# Reshaping a minibinder against a universal stress protein

The surface covered by this 63-residue minibinder lies mostly toward the C-terminus of its target, a universal stress protein from Chloroflexota. It comprises a largely hydrophobic strand, the helix and loop preceding it, and neighbouring loops. All structures and binding effects described here were inferred by computation, not observed.

Target: MYDTILVPLDGSELAKAIIPHVKAMAAGHQAEVILLHVLPATGVVPDVAAKERQEAEEELSEVEDELIKDGVKARKAIRHGADPAAEIVDYADVNDIDLIAMSTHGRSGVGRWVWGSVASRVLRGTSAPILLIRSPGAPVSVG

Starting binder: MSEEERRMRIIAYDIVYVILETSREPGGIVAITLIHRYPDGTYVFRATTEDGDEFKITIERIN

A model of the two together, with the target as the first chain:
Amino acid sequence: MYDTILVPLDGSELAKAIIPHVKAMAAGHQAEVILLHVLPATGVVPDVAAKERQEAEEELSEVEDELIKDGVKARKAIRHGADPAAEIVDYADVNDIDLIAMSTHGRSGVGRWVWGSVASRVLRGTSAPILLIRSPGAPVSVG
Amino acid sequence: MSEEERRMRIIAYDIVYVILETSREPGGIVAITLIHRYPDGTYVFRATTEDGDEFKITIERIN
């Protein structure tokens, strides 16, 4: 029985393809969904950092509202770090997350996705169960 | 988690990750979830197809 589902997102439509699967999982287990976005570490210009945080909060709020509208308990989290996989793993450990759910695809990459590299490193760094999906329209790898 | 348990986890997820990334035909597998992990190192996953069918994938060590 999953009580908490961590859903890492990167602001892309490819990463958000996880959401229909998370809705189904959360409904079946009556679980809370935590939407997590990891922003770059400090070192960016303050105005740019504030805008990026605001954009992330707005995108997470749209997903949160959709989930709540469908009867799924949801909340948002934002973290800062240079290594998204490390931040996701740490969040899952600290908050006793029962399931991590993420797409293998997100923001741009060729072959092995940048987000897919994050997903691969998350699965290697945590003991939590992981739900993985491949987004519709994900690029076909070239052999 | 012991090194042996971590190694089995990595192998099990590597196998299903490859299945997920290569199942590109219409009606293929689009999602995989771990549903059981047994003390003997056996991993059971649920694979969901584009059409909503579900399959069980069991990965167990032979030796």

Initially, the binder's first helix ran from target Arg124 toward Thr104, while its first strand paired with the target's backbone at Leu132 and Arg134. Each variant was made from the best design so far, the incumbent.

## Variant 1

The binder's substitutions were glutamate 21 to methionine, valine 30 to histidine and leucine 34 to isoleucine. The originals had hydrogen-bonded to target Thr104, Arg134 and Tyr2, respectively. The predicted outcome against the starting design was a loss. No reliable pose emerged, leaving the cause unresolved.

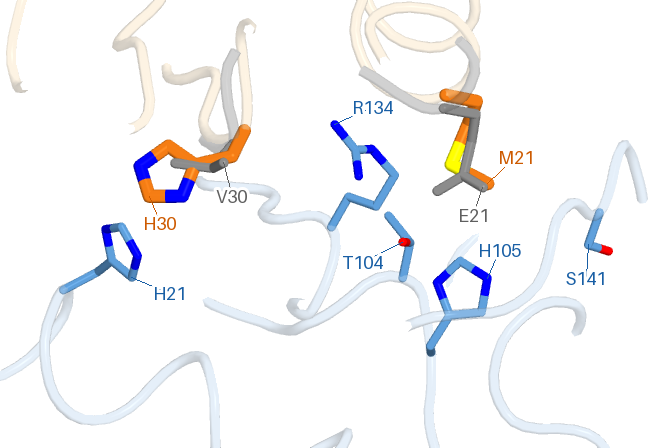
Glutamate 21 to methionine and valine 30 to histidine near target Thr104 and Arg134, with old side chains gray, new ones orange and target residues blue. These views use one predicted model apiece and draw its polar contacts as dashes; the text counts only contacts that most of the models share.

## Variant 2

Binder leucine 34, which lay against target Pro129 and bonded to Tyr2 through its backbone, became proline. Modelled binding moved upward, making this the incumbent. Proline kept both contacts and added target Leu99 and Ile130, while binder Asp14 and Tyr17 gained hydrogen bonds to target Trp115 and Val114. The compact ring probably seated the binder more snugly.

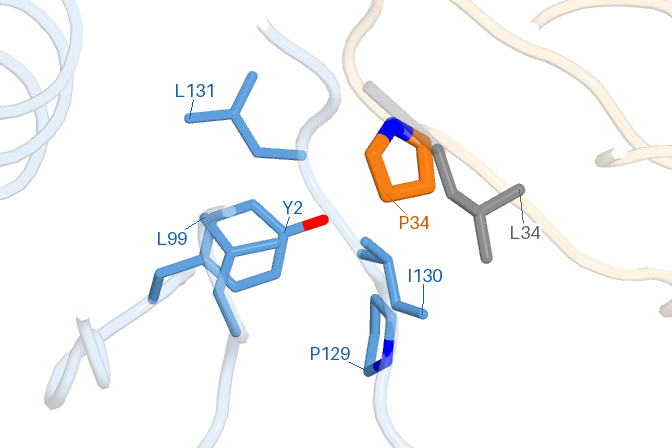
Leucine 34 to proline beside target Tyr2, Leu99, Pro129 and Ile130.

## Variant 3

Binder tyrosine 17 and isoleucine 29 both became tryptophan, and proline 34 became phenylalanine. Tyr17 had contacted target Thr104 and Trp113 through Trp115, Ile29 had grazed Arg134, and Pro34 had occupied the Pro129 patch. The variant likely ranked below the incumbent. Trp17 shifted toward target Ala119 and Leu123, and Phe34 lost Leu99, so either larger ring may have fitted poorly.

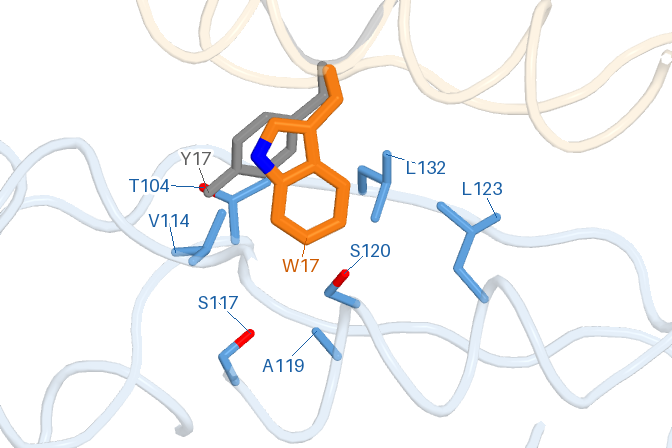
Tyrosine 17 to tryptophan among target Thr104, Ala119, Leu123 and Leu132.

## Variant 4

Binder glutamate 21, hydrogen-bonded to target Thr104, became leucine. The predicted grip loosened. Leucine found no stable partner, and binder Tyr17 lost its bond to target Val114. In this setting, a polar contact was apparently surrendered without compensating packing.

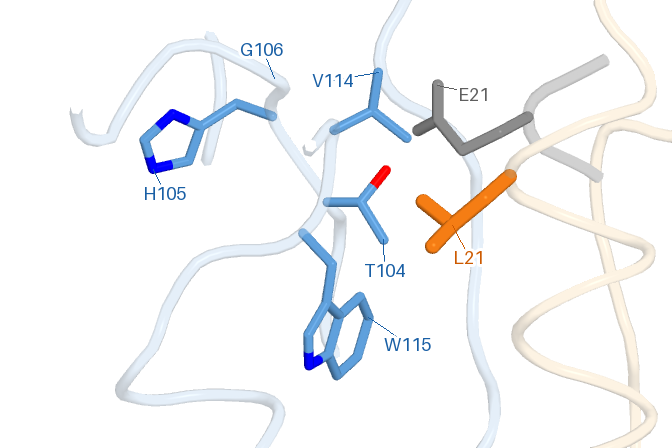
Glutamate 21 to leucine near target Thr104 and Gly106.

## Variant 5

Binder tyrosine 13 became arginine, and isoleucine 29, at the fringe of target Arg134, became leucine. Tyr13 had rested against target Trp115, Leu123 and Ile130, bonding to the Ile130 backbone. Computationally, the variant bound far less favorably than the incumbent and could not be placed confidently. A charge in that hydrophobic patch is the likelier explanation.

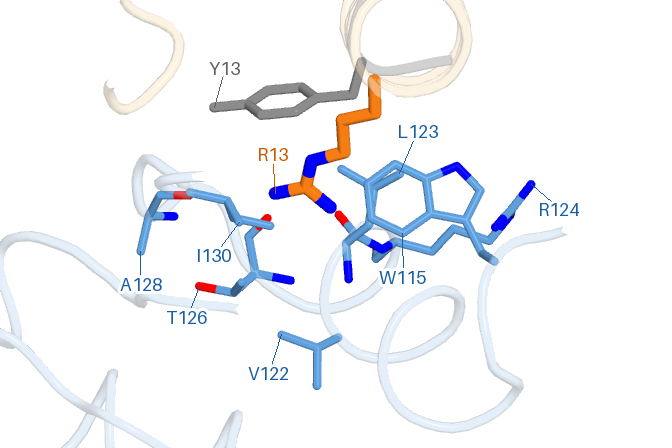
Tyrosine 13 to arginine, overlaid on the earlier pose near target Trp115, Leu123 and Ile130.

## Variant 6

Binder tyrosine 13 became valine and tyrosine 17 became serine, replacing the rings against target Leu123 and Trp113, respectively. The predicted outcome was a large loss, with no dependable pose. Shrinking both probably left too little side chain to cover this surface.

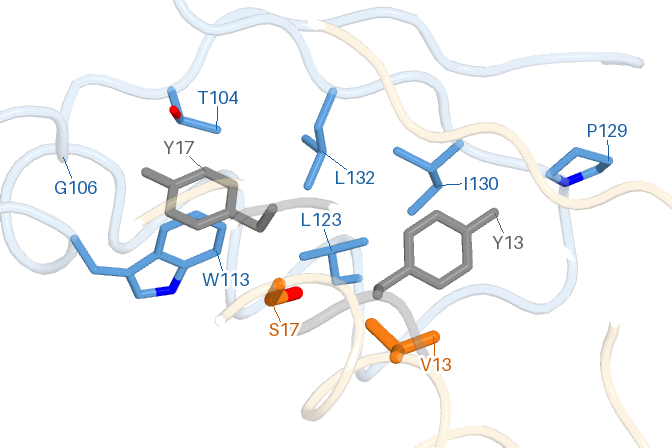
Tyrosine 13 to valine and tyrosine 17 to serine near target Trp113, Leu123 and Ile130.

## Variant 7

Binder tyrosine 17, against the target's Trp113–Trp115 stretch, became asparagine, and arginine 24, beside target Arg134, became lysine. Modelled binding moved sharply downward, and the docking was uncertain. Lysine preserved the charge, so suspicion falls on the short, polar asparagine, although neither was tested alone.

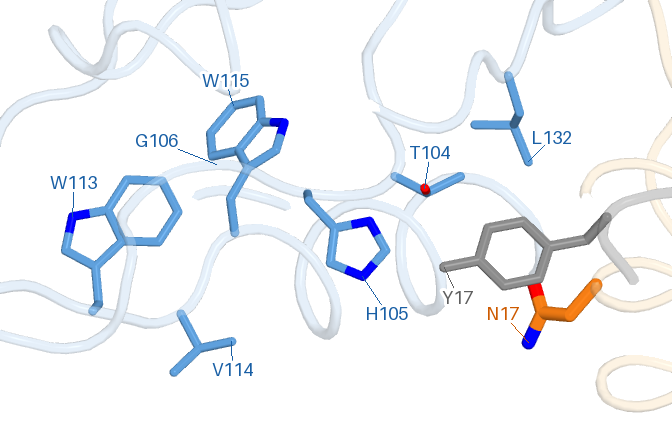
Tyrosine 17 to asparagine near target Trp113, Val114 and Trp115.

## Variant 8

Binder leucine 20, nestled against target Leu132, Ile133 and Arg134, became aspartate. The variant likely ranked far below the incumbent, and no convincing complex formed in the model. Despite the nearby arginine, this site seems to need hydrocarbon, and burying a carboxylate is costly.

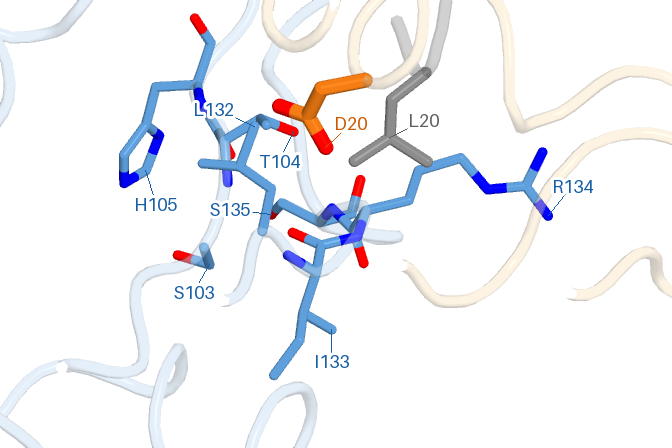
Leucine 20 to aspartate, overlaid on the earlier pose beside target Leu132, Ile133 and Arg134.

## Variant 9

Binder leucine 20 became alanine and isoleucine 32 became leucine. Both had met target Leu132, the former by side-chain packing and the latter by backbone pairing. The predicted grip loosened greatly, leaving no trustworthy pose. Alanine may have left a cavity, and leucine favors strands less than isoleucine does.

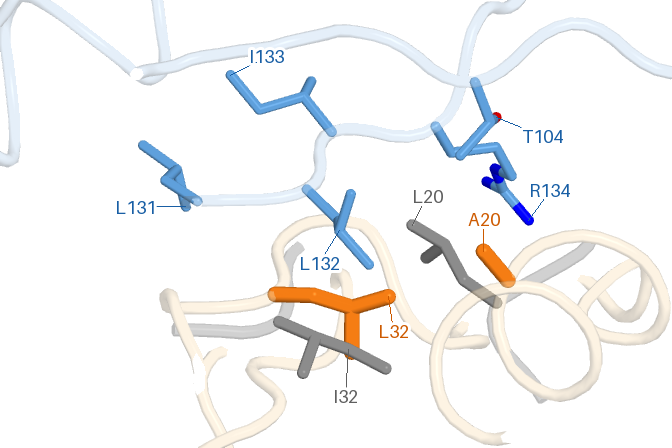
Leucine 20 to alanine and isoleucine 32 to leucine, overlaid on the earlier pose near target Leu132.

## Variant 10

The binder took aspartate 14 to tyrosine, tyrosine 17 to phenylalanine and arginine 24 to leucine. Asp14 had bonded to target Trp115, Tyr17 to the His105 and Val114 backbone, and Arg24 had flanked Arg134. Computationally, binding compared very unfavorably with the incumbent. Lost hydrogen bonds may have contributed, but the pose was too uncertain to tell.

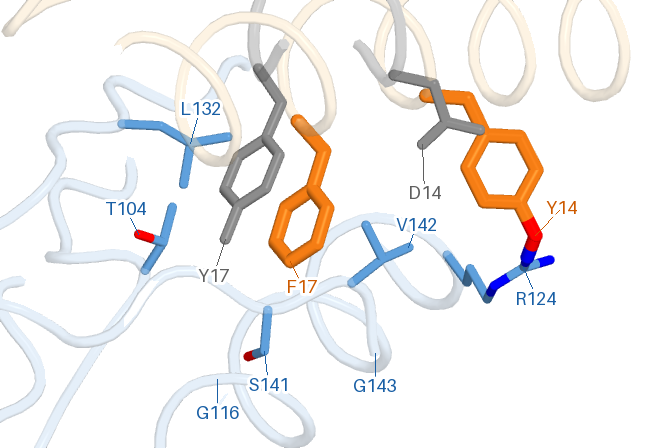
Aspartate 14 to tyrosine and tyrosine 17 to phenylalanine, with target Thr104, Arg124 and Leu132.

## Variant 11

Binder tyrosine 17, against the target's tryptophan pair, became tryptophan, and proline 34, against Leu99 and Pro129, became threonine. The predicted outcome was a loss. Trp17 again settled toward target Ala119 and Leu123. Thr34 gained bonds to the target's Ile130 backbone, but binder Tyr13 lost its own bond there, suggesting a displaced helix.

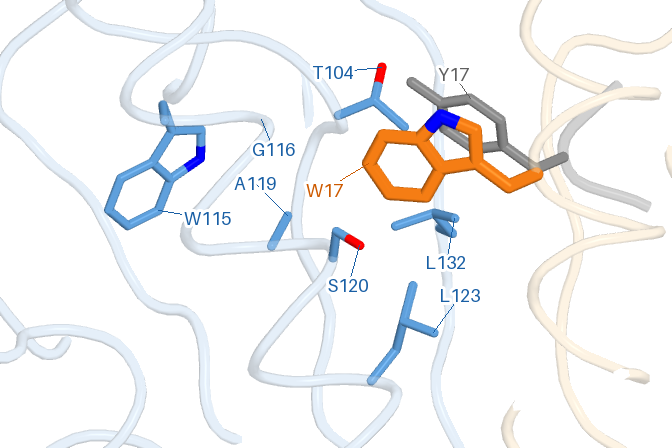
Tyrosine 17 to tryptophan near target Ala119, Ser120 and Leu123.

## Variant 12

Binder tyrosine 17, spanning target Thr104 and Trp113 through Trp115, became arginine. Modelled binding moved neither up nor down appreciably, and the incumbent stayed. Arginine touched only target Trp115, and binder Glu21 lost its bond to Thr104. Arginine can stack well against tryptophan, which perhaps compensated; evidently the model did not require tyrosine here.

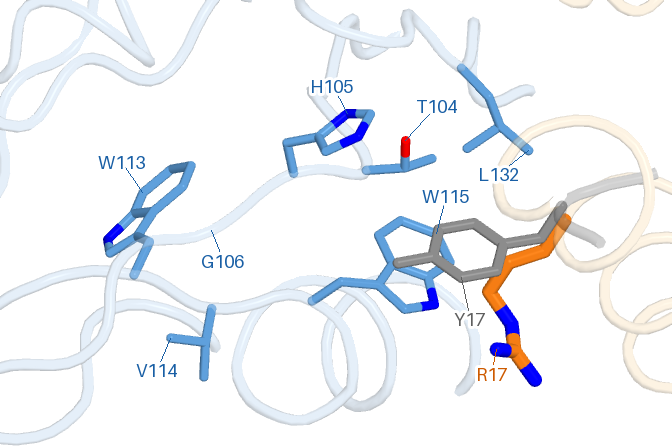
Tyrosine 17 to arginine beside target Trp115.

## Variant 13

The binder took tyrosine 17 to isoleucine, glutamate 21 to leucine and threonine 33 to valine. Tyr17 and Glu21 had shared target Thr104, while Thr33 had touched Met25. The variant likely ranked far above the incumbent, and replaced it.

Ile17 lay against target Trp115 and Leu132, Leu21 against Thr104, Trp113 and Val114, and Val33 against Met25 and Leu131. Leu21, unhelpful alone, now reached surface that Tyr17 had covered. The smaller isoleucine may have made room for it, though credit cannot be divided among the three substitutions.

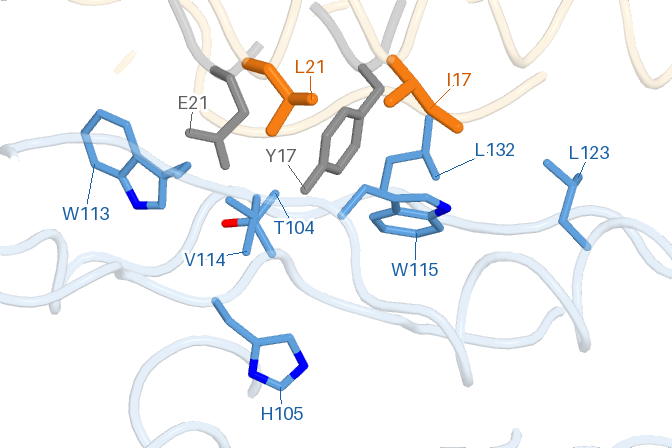
Tyrosine 17 to isoleucine and glutamate 21 to leucine among target Trp113, Val114, Trp115 and Leu132.

## Variant 14

Binder isoleucine 10 became glutamate, while tyrosine 13 and isoleucine 17 both became arginine. They had touched target Arg124, Leu123 and Trp115, respectively. The predicted grip loosened drastically, with no credible placement. Arg17 had been tolerated earlier, so Arg13 or the accumulated charge on this hydrophobic face is more suspect.

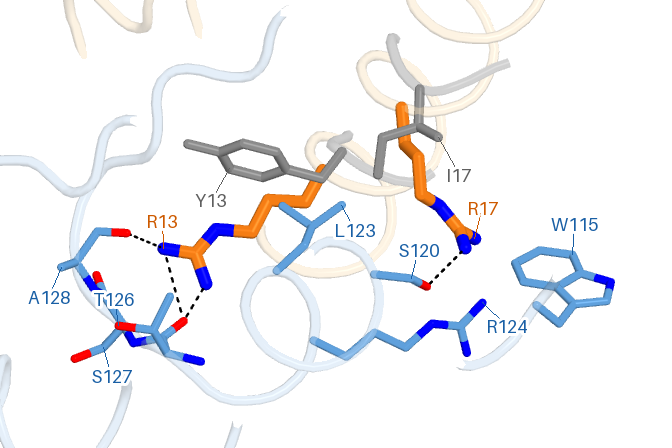
Tyrosine 13 and isoleucine 17 to arginine near target Trp115, Leu123 and Arg124.

## Variant 15

Binder valine 30, which touched target His21 and paired with the Arg134 backbone, became histidine. Computationally, it bound less favorably than the incumbent. Both contacts survived, and binder Glu50 gained a salt bridge to target Arg134, so the contacts do not explain the loss. Valine's stronger preference for strands might.

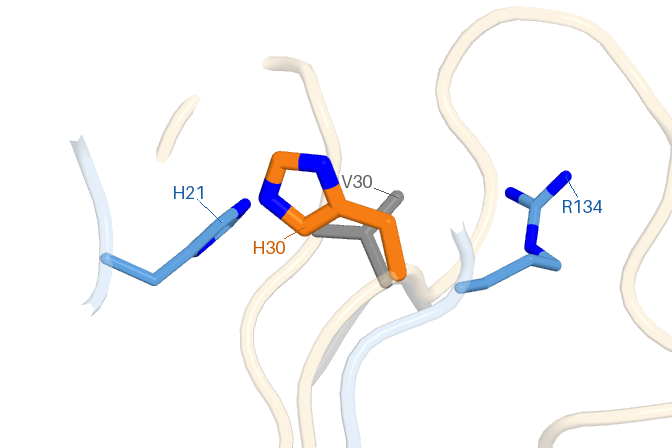
Valine 30 to histidine near target His21 and Arg134.

## Variant 16

The binder took arginine 9 to histidine, leucine 20 to phenylalanine and valine 33 to threonine. Arg9 had bonded to the target backbone at Leu123 and Thr126 through Ala128, Leu20 had met Leu132, and Val33 had met Met25. The predicted outcome was a large loss. His9 lost the bonds to target Ser127 and Ala128, while Phe20 and Thr33 kept their predecessors' partners. Binder Tyr13 and Ile17 left target Leu132, perhaps pushed off by the bulkier Phe20.

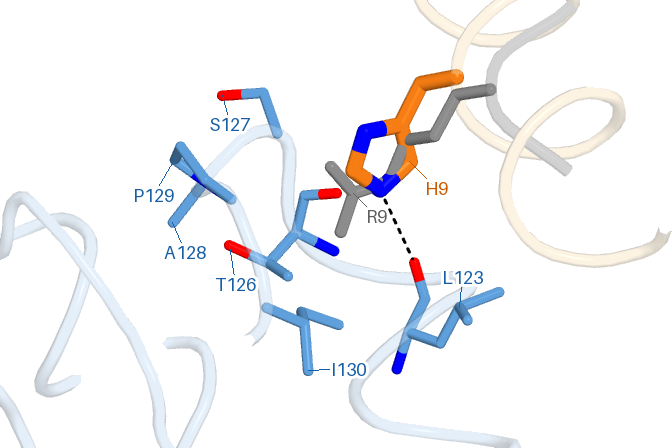
Arginine 9 to histidine beside target Leu123, Thr126, Ser127 and Ala128.

## Variant 17

The binder took tyrosine 13 to phenylalanine, valine 16 to methionine and valine 33 to serine. Tyr13 had bonded to target Ile130, Val16 had brushed Leu132, and Val33 had covered Met25 and Leu131. Modelled binding moved steeply downward, with no well-defined pose. The missing tyrosine hydroxyl, crowding by methionine or thinner strand packing could each be responsible.

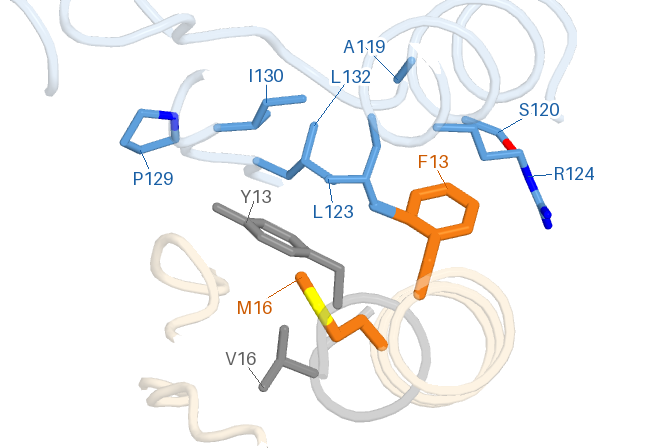
Tyrosine 13 to phenylalanine and valine 16 to methionine near target Leu123, Ile130 and Leu132.

## Variant 18

Binder proline 26 became glutamate and arginine 37 became valine; neither had a lasting target contact. The variant likely ranked above the incumbent, and succeeded it. Neither new residue engaged the target, but binder Leu20 and Arg24 gained backbone bonds to target Arg134, and binder Glu25 reached Trp113. The benefit was presumably indirect, perhaps from a relaxed loop or a steadier strand.

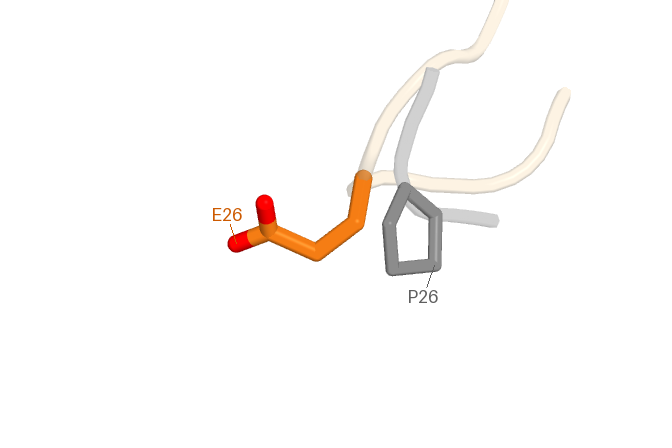
Proline 26 to glutamate, with no target residue close enough to draw.

## Variant 19

Binder leucine 21, against target Trp113, Val114 and Trp115, returned to glutamate, and aspartate 51, with no steady target partner, became threonine. The predicted grip loosened. Glu21 regained the bond to target Thr104 but lost Val114 and Trp115, suggesting that, beside binder Ile17, hydrophobic coverage was worth more.

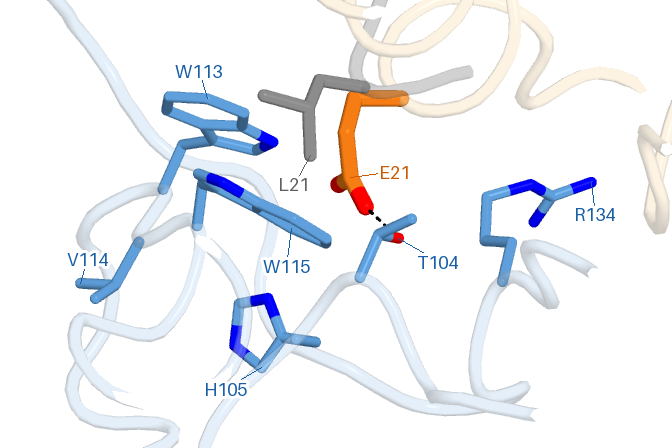
Leucine 21 to glutamate near target Thr104, Trp113, Val114 and Trp115.

## What the predictions favor

The best design was variant 18, which also carried the substitutions of variants 2 and 13. Its modelled interface was confident, and it was predicted to bind far better than the start.

Final binder: MSEEERRMRIIAYDIVIVILLTSREEGGIVAIVPIHVYPDGTYVFRATTEDGDEFKITIERIN

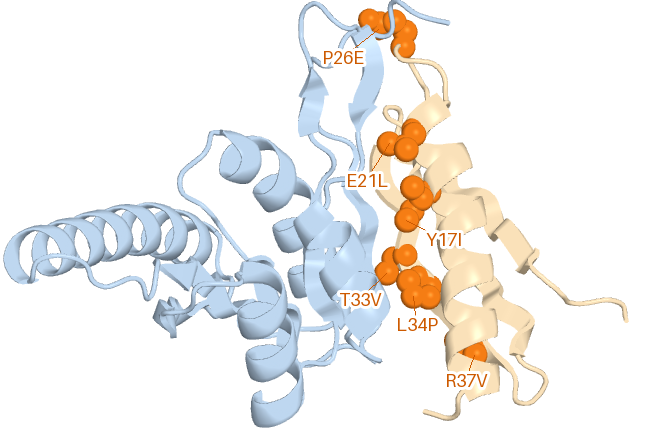
The final complex, with the target pale blue, the binder pale orange and substituted side chains as orange spheres.

The predictions favor a mostly hydrophobic helix face with a few polar anchors. Binder Arg9 offers the reach to bond along the target backbone around Ser127, and Tyr13 both covers Leu123 and bonds to Ile130. Position 20 suits leucine against target Leu132. Positions 17 and 21 work as a medium-sized aliphatic pair, isoleucine and leucine, over target Trp113 through Trp115.

On the binder's strand, the models favor keeping the backbone pairing of Val30 and Ile32 with target Arg134 and Leu132, with valine at 33 against Met25 and Leu131, and proline at 34 against Pro129. They argue against charge or truncation at binder positions 13 and 20, tryptophan or small polar residues at 17, and histidine at 9 or 30, although most of these were tested only in combination.